# Antibody design against a Pedobacter virulence factor

The target is a putative quorum-sensing-regulated virulence factor from Pedobacter, possibly a single domain of it: MVEIITDASKMPFGQYKDYPMVNVPAEYLLFLHDNNRAGRVSDYITANMDVLIKEVKTGKNKRLSK

The starting antibody Fv, numbered sequentially along each chain, is: VH: QVQLVQSGAEVKKPGSSVKVSCKASGGTISKLSISWVRQAPGQGLEWMGWILPVFGMLNYAQKFQGRVIITADESSNTAYMELNSLKSEDTAVYYCAKMRGGRFGKSEDDEYSDFDIWGQGTMVTVSS VL: DIVLTQTPLSLPVSLGDQASISCRSSQSLLDEYDLLNLHWYLQKPGQSPKLLIYKASNRASGVPDRFSGSGSGTDFTLKISRVEAEDLGVYFCSQILDPKSITFGAGTKLELK

Here is the predicted structure of the unmutated complex.
């Protein structure tokens, strides 16, 4: 069964495990994508690519608590 | 197929700056994850930072924060590393490298690149 | 930062010997695919480093099968089954697990006795 990952879904792995996806730093997600390490969050990153790139470029990319 | 060609050796005085270039061929610089790594004579490798322009990503090693500026110019297909306030201990060979990772410029179903490409190195000598 | 500790720092050999080089990481290098993000480079005198082994055990293109890598979590080994003259130089391990922390081991110089 394929679970759809949304902004409210929890990051399933890595150093930001259990953070809401919207709170995972965009730079980290794009790093995972660039290194083919996105796994279950790959579709989320691809679907939000323009937003993630904008967050990185504007400096709005901010880590938040779980 | 991707090649990285760096600018020539430089001799600098303490307190000055150096800007080393890294021109890509066989690939688009803005889609490459380019690291800058230096090696003092007889010493190991020291990571300075990296850039991936298409994502706007730029990271500096803490040691070099405030002294290093890494940029890329898409029109000339060239990455740059500028190191300011040079000291004698900055004497080193400076490398640009496309290190493991970096699949941008290939579709997600392409064979993921499992190779590194290093520039030939640029010797920067800082002496009074 | 993730610290990579290489041993030995100098490894004198005779041609034809088996050589073994160790790299120990301060943290696990397993990624989300259970792959080990530890890589090995060889740098010959006057040359740029060249990738030998990626993800602990995979030989890069063109690397002879006398080179092999292994490891688990934090402990990694590079082996050369029969050292040839072209294998002399400095071997570095490296890791790129986190985009803000890229590190290298101090190097192991493989040199003739």
């Amino acid at each position: 069964m394929v679970e759809i990952i949304t902004d409210a879904s929890k990051m399933p792995f890595g150093q930001y495990k259990d953070y809401p996806m919207v709170n995972v730093p965009a730079e980290y997600l794009l790093f995972l994508h660039d290194n083919n390490r996105a796994g279950r969050v790959s579709d989320y990153i691809t679907a939000n690519m323009d937003v993630l790139i904008k967050e990185v470029k504007t400096g709005k990319n901010k880590r938040l608590s779980k | 197929q991707v090649q990285l060609v760096q600018s020539g050796a430089e001799v600098k005085k303490p307190g000055s700056s150096v800007k080393v270039s890294c021109k890509a061929s066989g690939g688009t610089i803005s889609k490459l994850s380019i690291s800058w790594v230096r090696q003092a004579p007889g010493q190991g490798l020291e990571w300075m930072g990296w850039i991936l322009p298409v994502f706007g990503m730029l990271n500096y090693a803490q040691k070099f924060q405030g002294r290093v500026i890494i940029t890329a110019d898409e029109s000339s297909n060239t990455a740059y590393m500028e190191l300011n306030s040079l000291k004698s201990e900055d004497t080193a060979v400076y490398y640009c490298a496309k290190m493991r990772g970096g699949r941008f410029g290939k579709s997600e179903d392409d064979e993921y690149s499992d190779f590194d490409i290093w520039g030939q190195g640029t010797m920067v000598t800082v002496s009074s | 930062d993730i610290v990579l500790t290489q041993t030995p720092l100098s490894l004198p050999v005779s041609l034809g010997d088996q050589a073994s080089i160790s790299c120990r990481s301060s943290q696990s290098l397993l990624d989300e695919y259970d792959l080990l993000n530890l890589h090995w480079y060889l740098q010959k005198p006057g040359q740029s480093p060249k990738l030998l082994i990626y993800k602990a055990s995979n030989r890069a293109s063109g690397v002879p099968d006398r080179f092999s890598g292994s490891g688990s979590g934090t402990d990694f080994t590079l082996k050369i089954s029969r050292v040839e003259a072209e294998d002399l130089g400095v071997y570095f391990c490296s890791q790129i697990l986190d985009p803000k922390s890229i590190t290298f081991g101090a190097g192991t110089k493989l040199e003739l006795k």

All structures and binding outcomes here are computed predictions, and none has been measured.

## The CDR-L1 and CDR-H2 loops

Would a mutant with light-chain Y33->I and L35->N be a stronger or a weaker candidate for binding? Stronger, the prediction suggests, so it becomes the running best. In CDR-L1, Y33 lies against target R37 and G39 and hydrogen-bonds to the G39 backbone, while I33 keeps only the R37 contact. Position 35 has no lasting contact either way, but light-chain E32 now reaches target L32. The contacts do not clearly explain the gain, and neither change can take sole credit.

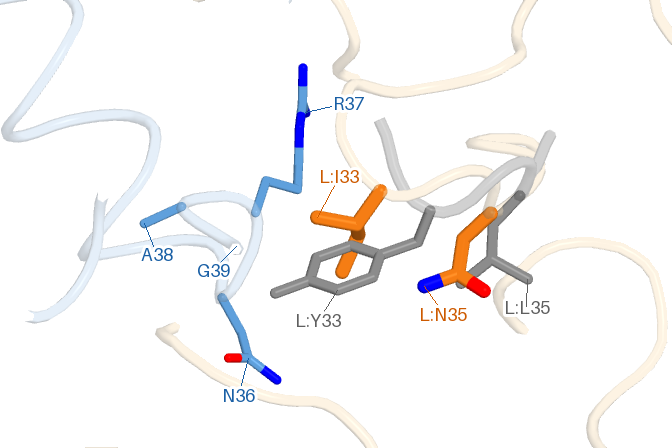
Light-chain Y33->I and L35->N near target R37 and G39, with old side chains gray, new ones orange and target residues blue. Throughout, dashed lines are the polar contacts of just the one model drawn; the text follows the consensus of the predictions, so the two can differ.

If heavy-chain V54->F and light-chain I33->H were made, would you expect a stronger or weaker binder? Weaker, by prediction. F54 in CDR-H2 rests on target I53, which valine only grazes, and H33 adds contact with target F13 and a hydrogen bond to the R37 backbone. However, light-chain I96 loses its bond to R37, and light-chain E32 leaves target L32. The new contacts may come at their neighbours' expense.

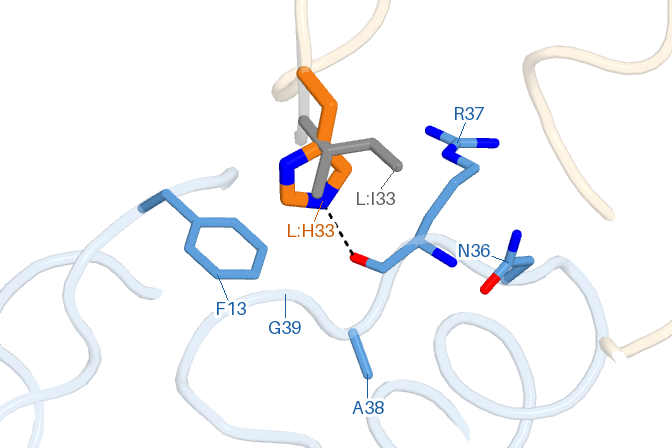
Light-chain I33->H near target F13 and R37.

How would heavy-chain S33->A and L52->V affect the bound state? It is predicted to be destabilised. Position 33 in CDR-H1 only brushes target D34 with either residue, but shortening L52 removes its packing on D34. Nearby, heavy-chain W50 gains target F31, F55 trades target M49 for D34, and G102 loses a backbone bond to D34. Leucine's extra reach may help seat this loop.

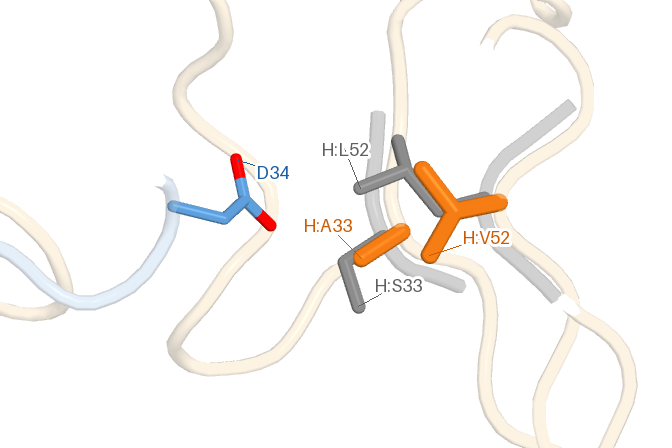
Heavy-chain L52->V and S33->A beside target D34.

How would binding shift with light-chain E32->M and P99->I? It is predicted to weaken sharply. In the running best, E32 sits against target F13 and L32, hydrogen-bonds to Y28 and forms a salt bridge with R37, while P99 in CDR-L3 rests on target F31. The mutant cannot be placed reliably, so its contacts are unknown. Methionine has no charge to offer R37, a plausible cause, though either change could be responsible.

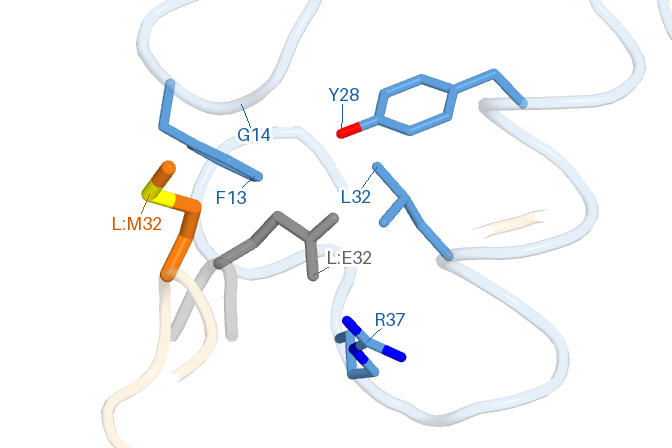
Light-chain E32->M near target F13, Y28, L32 and R37.

Would heavy-chain F55->Y with light-chain P99->I bind more weakly than the running best, or more strongly? Probably neither, as the two are predicted to be roughly equal. Y55 keeps the hydrophobic patch of target L30, M49 and I53 but loses H33, and heavy-chain G102 loses a backbone bond to D34. I99 covers target F31 as proline does. Its tolerance here points to E32->M as the likelier cause of the previous drop.

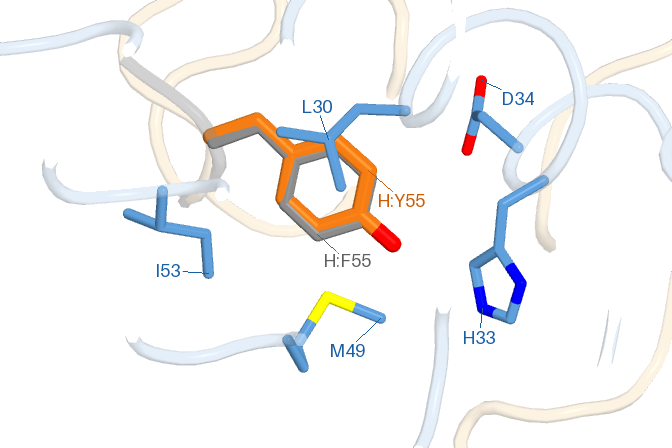
Heavy-chain F55->Y among target L30, H33, M49 and I53.

Would heavy-chain M57->W with light-chain E32->W make a stronger or a weaker candidate? Far weaker, the modelling suggests, and again no dependable binding position emerges. M57 lies across target E27 and F31, where a rigid tryptophan may not fit. W32, like methionine, cannot form the salt bridge with target R37. Both mutants lacking this glutamate fare badly, although each carries a second change.

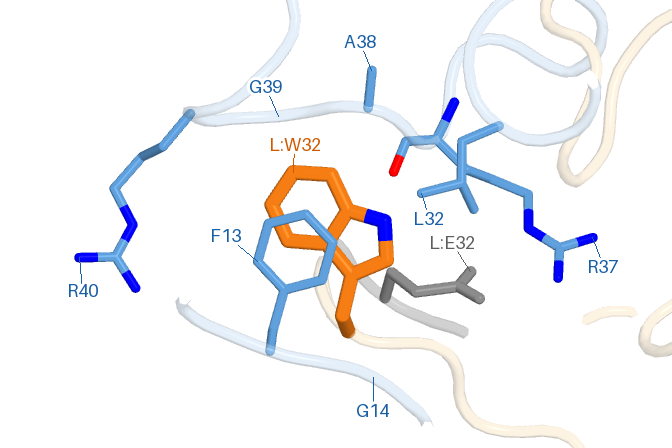
Light-chain E32->W near target F13, L32 and R37, with the mutant laid onto the earlier design's pose.

## The heavy chain around target D34

If heavy-chain L52->V and R103->K were made, would you call the result stronger or weaker? Weaker, in the prediction. V52 again falls short of packing on target D34. In CDR-H3, R103 lies against target N36 and hydrogen-bonds to it, whereas K103 merely skims D34. Lysine keeps the charge but lacks arginine's broad, flat hydrogen-bonding group. That may matter, although L52->V is common to two weaker mutants.

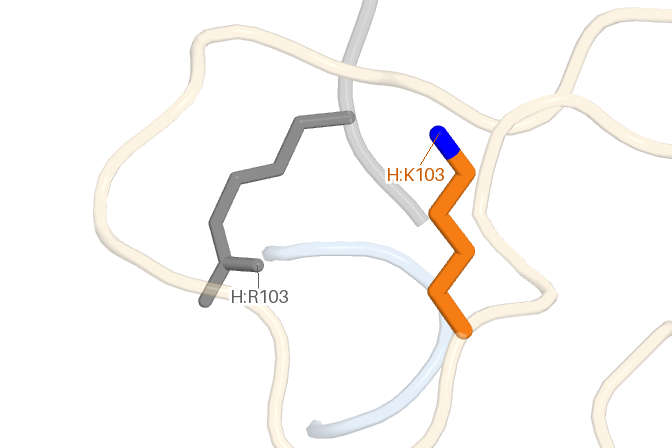
Heavy-chain R103->K, with the old binder laid onto the new pose and no target residue close enough to draw.

What would heavy-chain V54->E and Y112->T do to the bound state? It is predicted to be essentially unaltered. E54 stays at the fringe of target I53 and K57, forming no salt bridge with the lysine. Y112 in CDR-H3 only grazes target D34, and T112 has no persistent contact. Heavy-chain G102 again loses a backbone bond to D34 without evident cost. These side chains appear to contribute little directly.

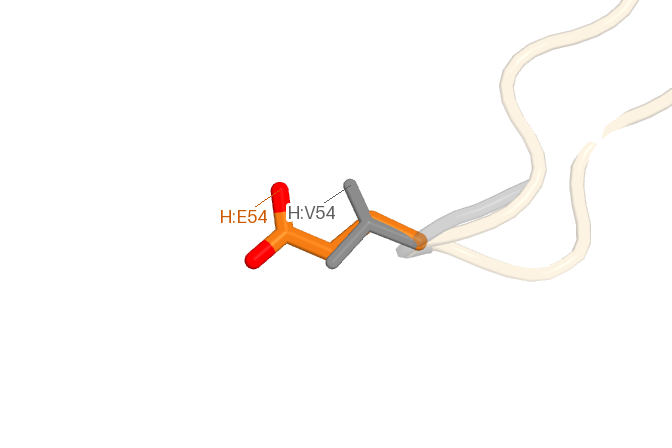
Heavy-chain V54->E, with no target residue close enough to draw.

## CDR-L1 and CDR-H3 along target D34 to R37

How would binding shift with light-chain I33->P and N37->P? It is predicted to strengthen, and this mutant becomes the running best. P33 gives up contact with target R37, while P37 presses against it where asparagine hardly reaches. The salt bridge to R37 passes from light-chain E32 to D31, which also meets target F13. E32 leaves target L32, and heavy-chain W50 gains target F31. Proline restricts the backbone, so the pair may hold CDR-L1 in a more suitable shape.

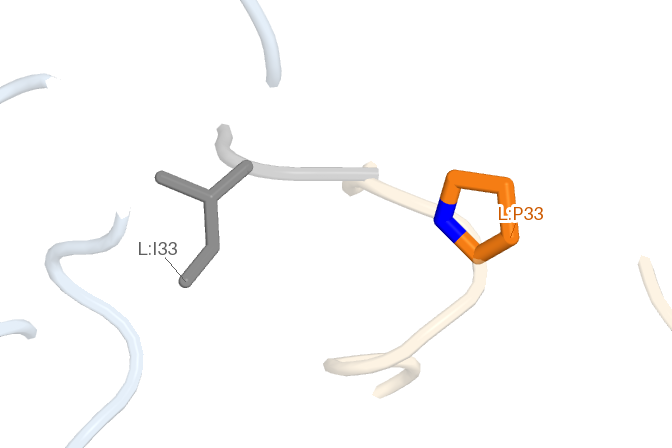
Light-chain I33->P, with the old binder laid onto the new pose and no target residue close enough to draw.

Would heavy-chain S33->A with R100->Y bind more weakly or more strongly than the running best? Probably neither, since the predictions are about level. In CDR-H3, R100 hydrogen-bonds to the backbone of target D34, and Y100 exchanges that for packing on N35. A33 stays marginal to D34. Its tolerance here makes L52->V the likelier culprit in their earlier pairing.

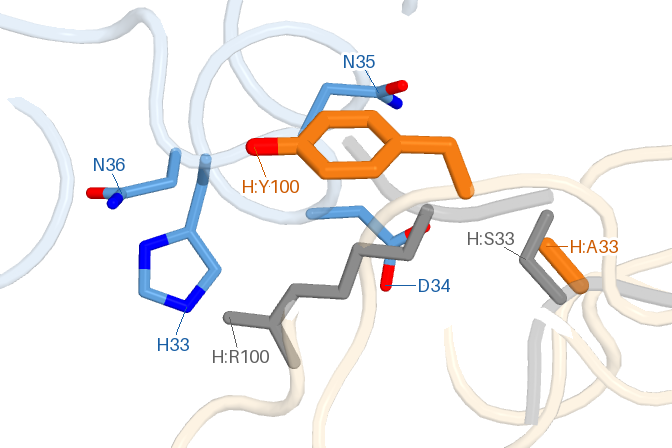
Heavy-chain R100->Y and S33->A near target D34 and N35.

Would heavy-chain R100->G with Y112->N be a stronger or a weaker candidate? Stronger, the prediction suggests, and both changes carry forward. R100's bond to target D34 and Y112's faint contact with N36 disappear, and neither replacement holds a contact. Heavy-chain M57 also leaves target L30, and light-chain D98 stops packing on Q15. However, heavy-chain R103 gains a backbone-to-backbone hydrogen bond with D34. Removing bulk may let CDR-H3 settle better against the target.

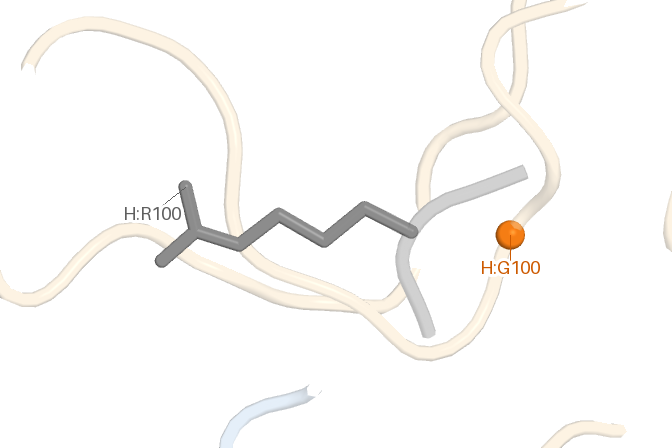
Heavy-chain R100->G, with the old binder laid onto the new pose and no target residue close enough to draw.

## Loops facing target Q15, D34 and R37

If light-chain I96->V and D98->G were made, would the binder be stronger or weaker? Neither, as predicted binding is comparable. In CDR-L3, V96 loses packing on target N35 but keeps the backbone bond to R37, which needs no particular side chain. G98 drops the hydrogen bond to target Q15, while light-chain L97 gains contact with Q15, perhaps compensating.

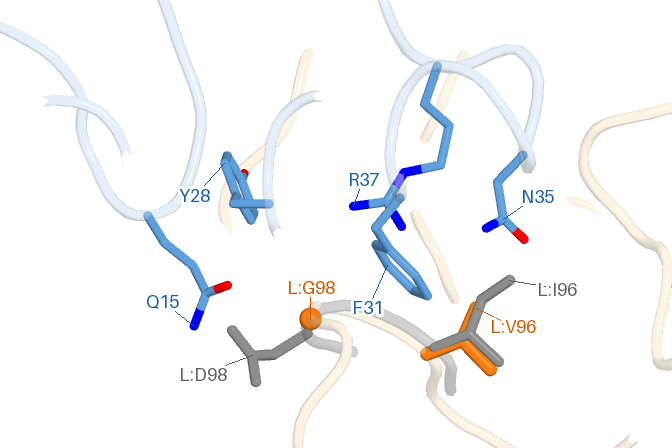
Light-chain I96->V and D98->G near target Q15, N35 and R37.

How would heavy-chain G102->M and light-chain K55->N affect the bound state? It is predicted to be greatly destabilised. M102 makes a backbone bond to target D34, which glycine only brushes, but neighbouring R103 loses its own backbone bond to D34 and its packing on target H33. In CDR-L2, the shorter N55 loses lysine's bond to the target N36 backbone. Light-chain I96 gains target F31, and P99 loses E27. A disturbed CDR-H3, the missing lysine or both could explain the drop.

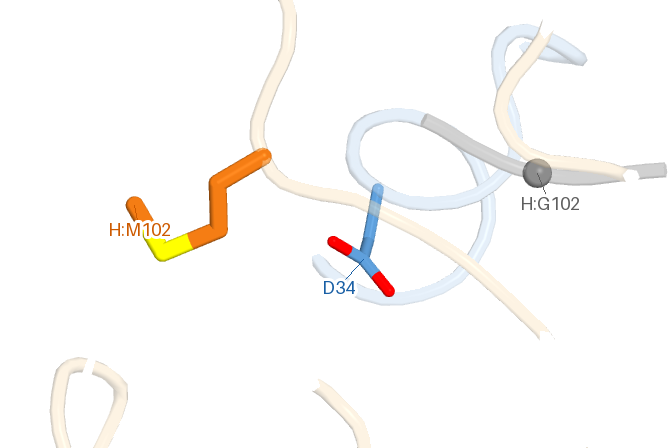
Heavy-chain G102->M beside target D34, with the old binder laid onto the new pose.

How would binding shift with light-chain P37->M and D98->T? It is predicted to weaken a great deal. M37 still meets target R37, but light-chain N35 no longer does, and light-chain D31 loses target F13. Contact with target F31 passes from heavy-chain W50 to light-chain I96. T98 loses the hydrogen bond to Q15, as glycine does without apparent harm. That suggests the missing proline matters more, though threonine's branched side chain could also interfere.

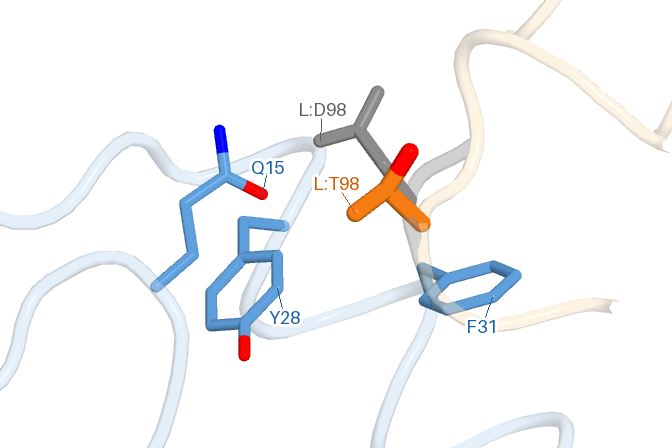
Light-chain D98->T near target Q15, Y28 and F31.

Would light-chain L30->V with N35->L bind more weakly than the running best, or more strongly? More weakly, the prediction says. The shorter V30 no longer reaches target G14, and light-chain P99 loses target E27. L35 lies against target R37 just as asparagine does. Both comparisons at position 35 favor the design with asparagine, but neither isolates it.

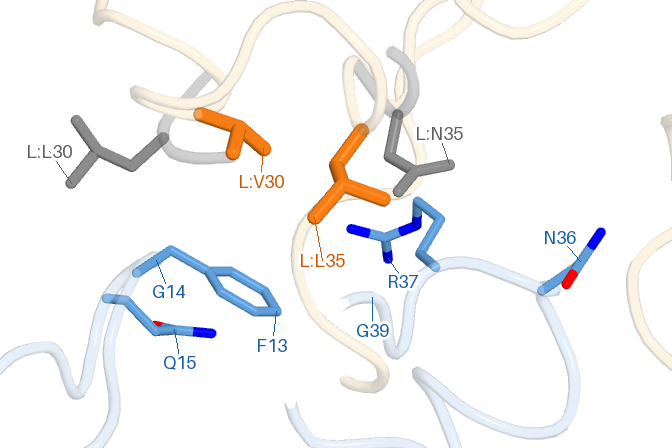
Light-chain N35->L and L30->V near target G14 and R37.

## What the target wants from a binder

The best design carries heavy-chain R100->G and Y112->N with light-chain Y33->P, L35->N and N37->P. It is predicted to bind far better than the start, with moderate confidence in the modelled interface: VH: QVQLVQSGAEVKKPGSSVKVSCKASGGTISKLSISWVRQAPGQGLEWMGWILPVFGMLNYAQKFQGRVIITADESSNTAYMELNSLKSEDTAVYYCAKMGGGRFGKSEDDENSDFDIWGQGTMVTVSS VL: DIVLTQTPLSLPVSLGDQASISCRSSQSLLDEPDNLPLHWYLQKPGQSPKLLIYKASNRASGVPDRFSGSGSGTDFTLKISRVEAEDLGVYFCSQILDPKSITFGAGTKLELK

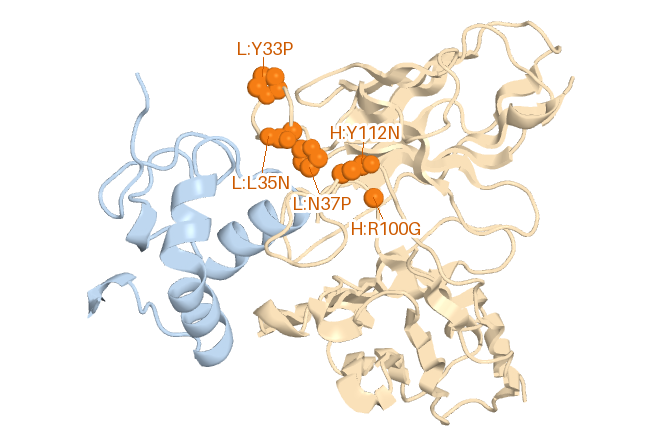
The final complex, with the target pale blue, the binder pale orange and side chains that differ from the start as orange spheres.

On the target's helical face, the predictions favor hydrophobic cover. Heavy-chain F55 spans target L30, H33, M49 and I53, with tyrosine apparently tolerated, while heavy-chain W50 and M57 and light-chain P99 surround target F31. Target E27 takes polar partners in heavy-chain N59 and light-chain K100.

Around target D34, they favor heavy-chain L52 for packing, K98 for a salt bridge and R103 for packing and backbone bonding, with smaller residues at heavy-chain 100 and 112. The long light-chain K55 reaches the target N36 backbone.

At the target's arginines, they favor acids, with light-chain D31 pairing with R37 and E32 with R40. Light-chain prolines at 33 and 37 probably shape that loop, and light-chain I96 and L97 hold R37 through backbone bonds.

The predictions argue against hydrophobic replacements for light-chain E32, shortening heavy-chain L52 or light-chain L30 and K55, and methionine at heavy-chain 102 or light-chain 37. Since every change is tested in a pair, each of these cautions remains an inference.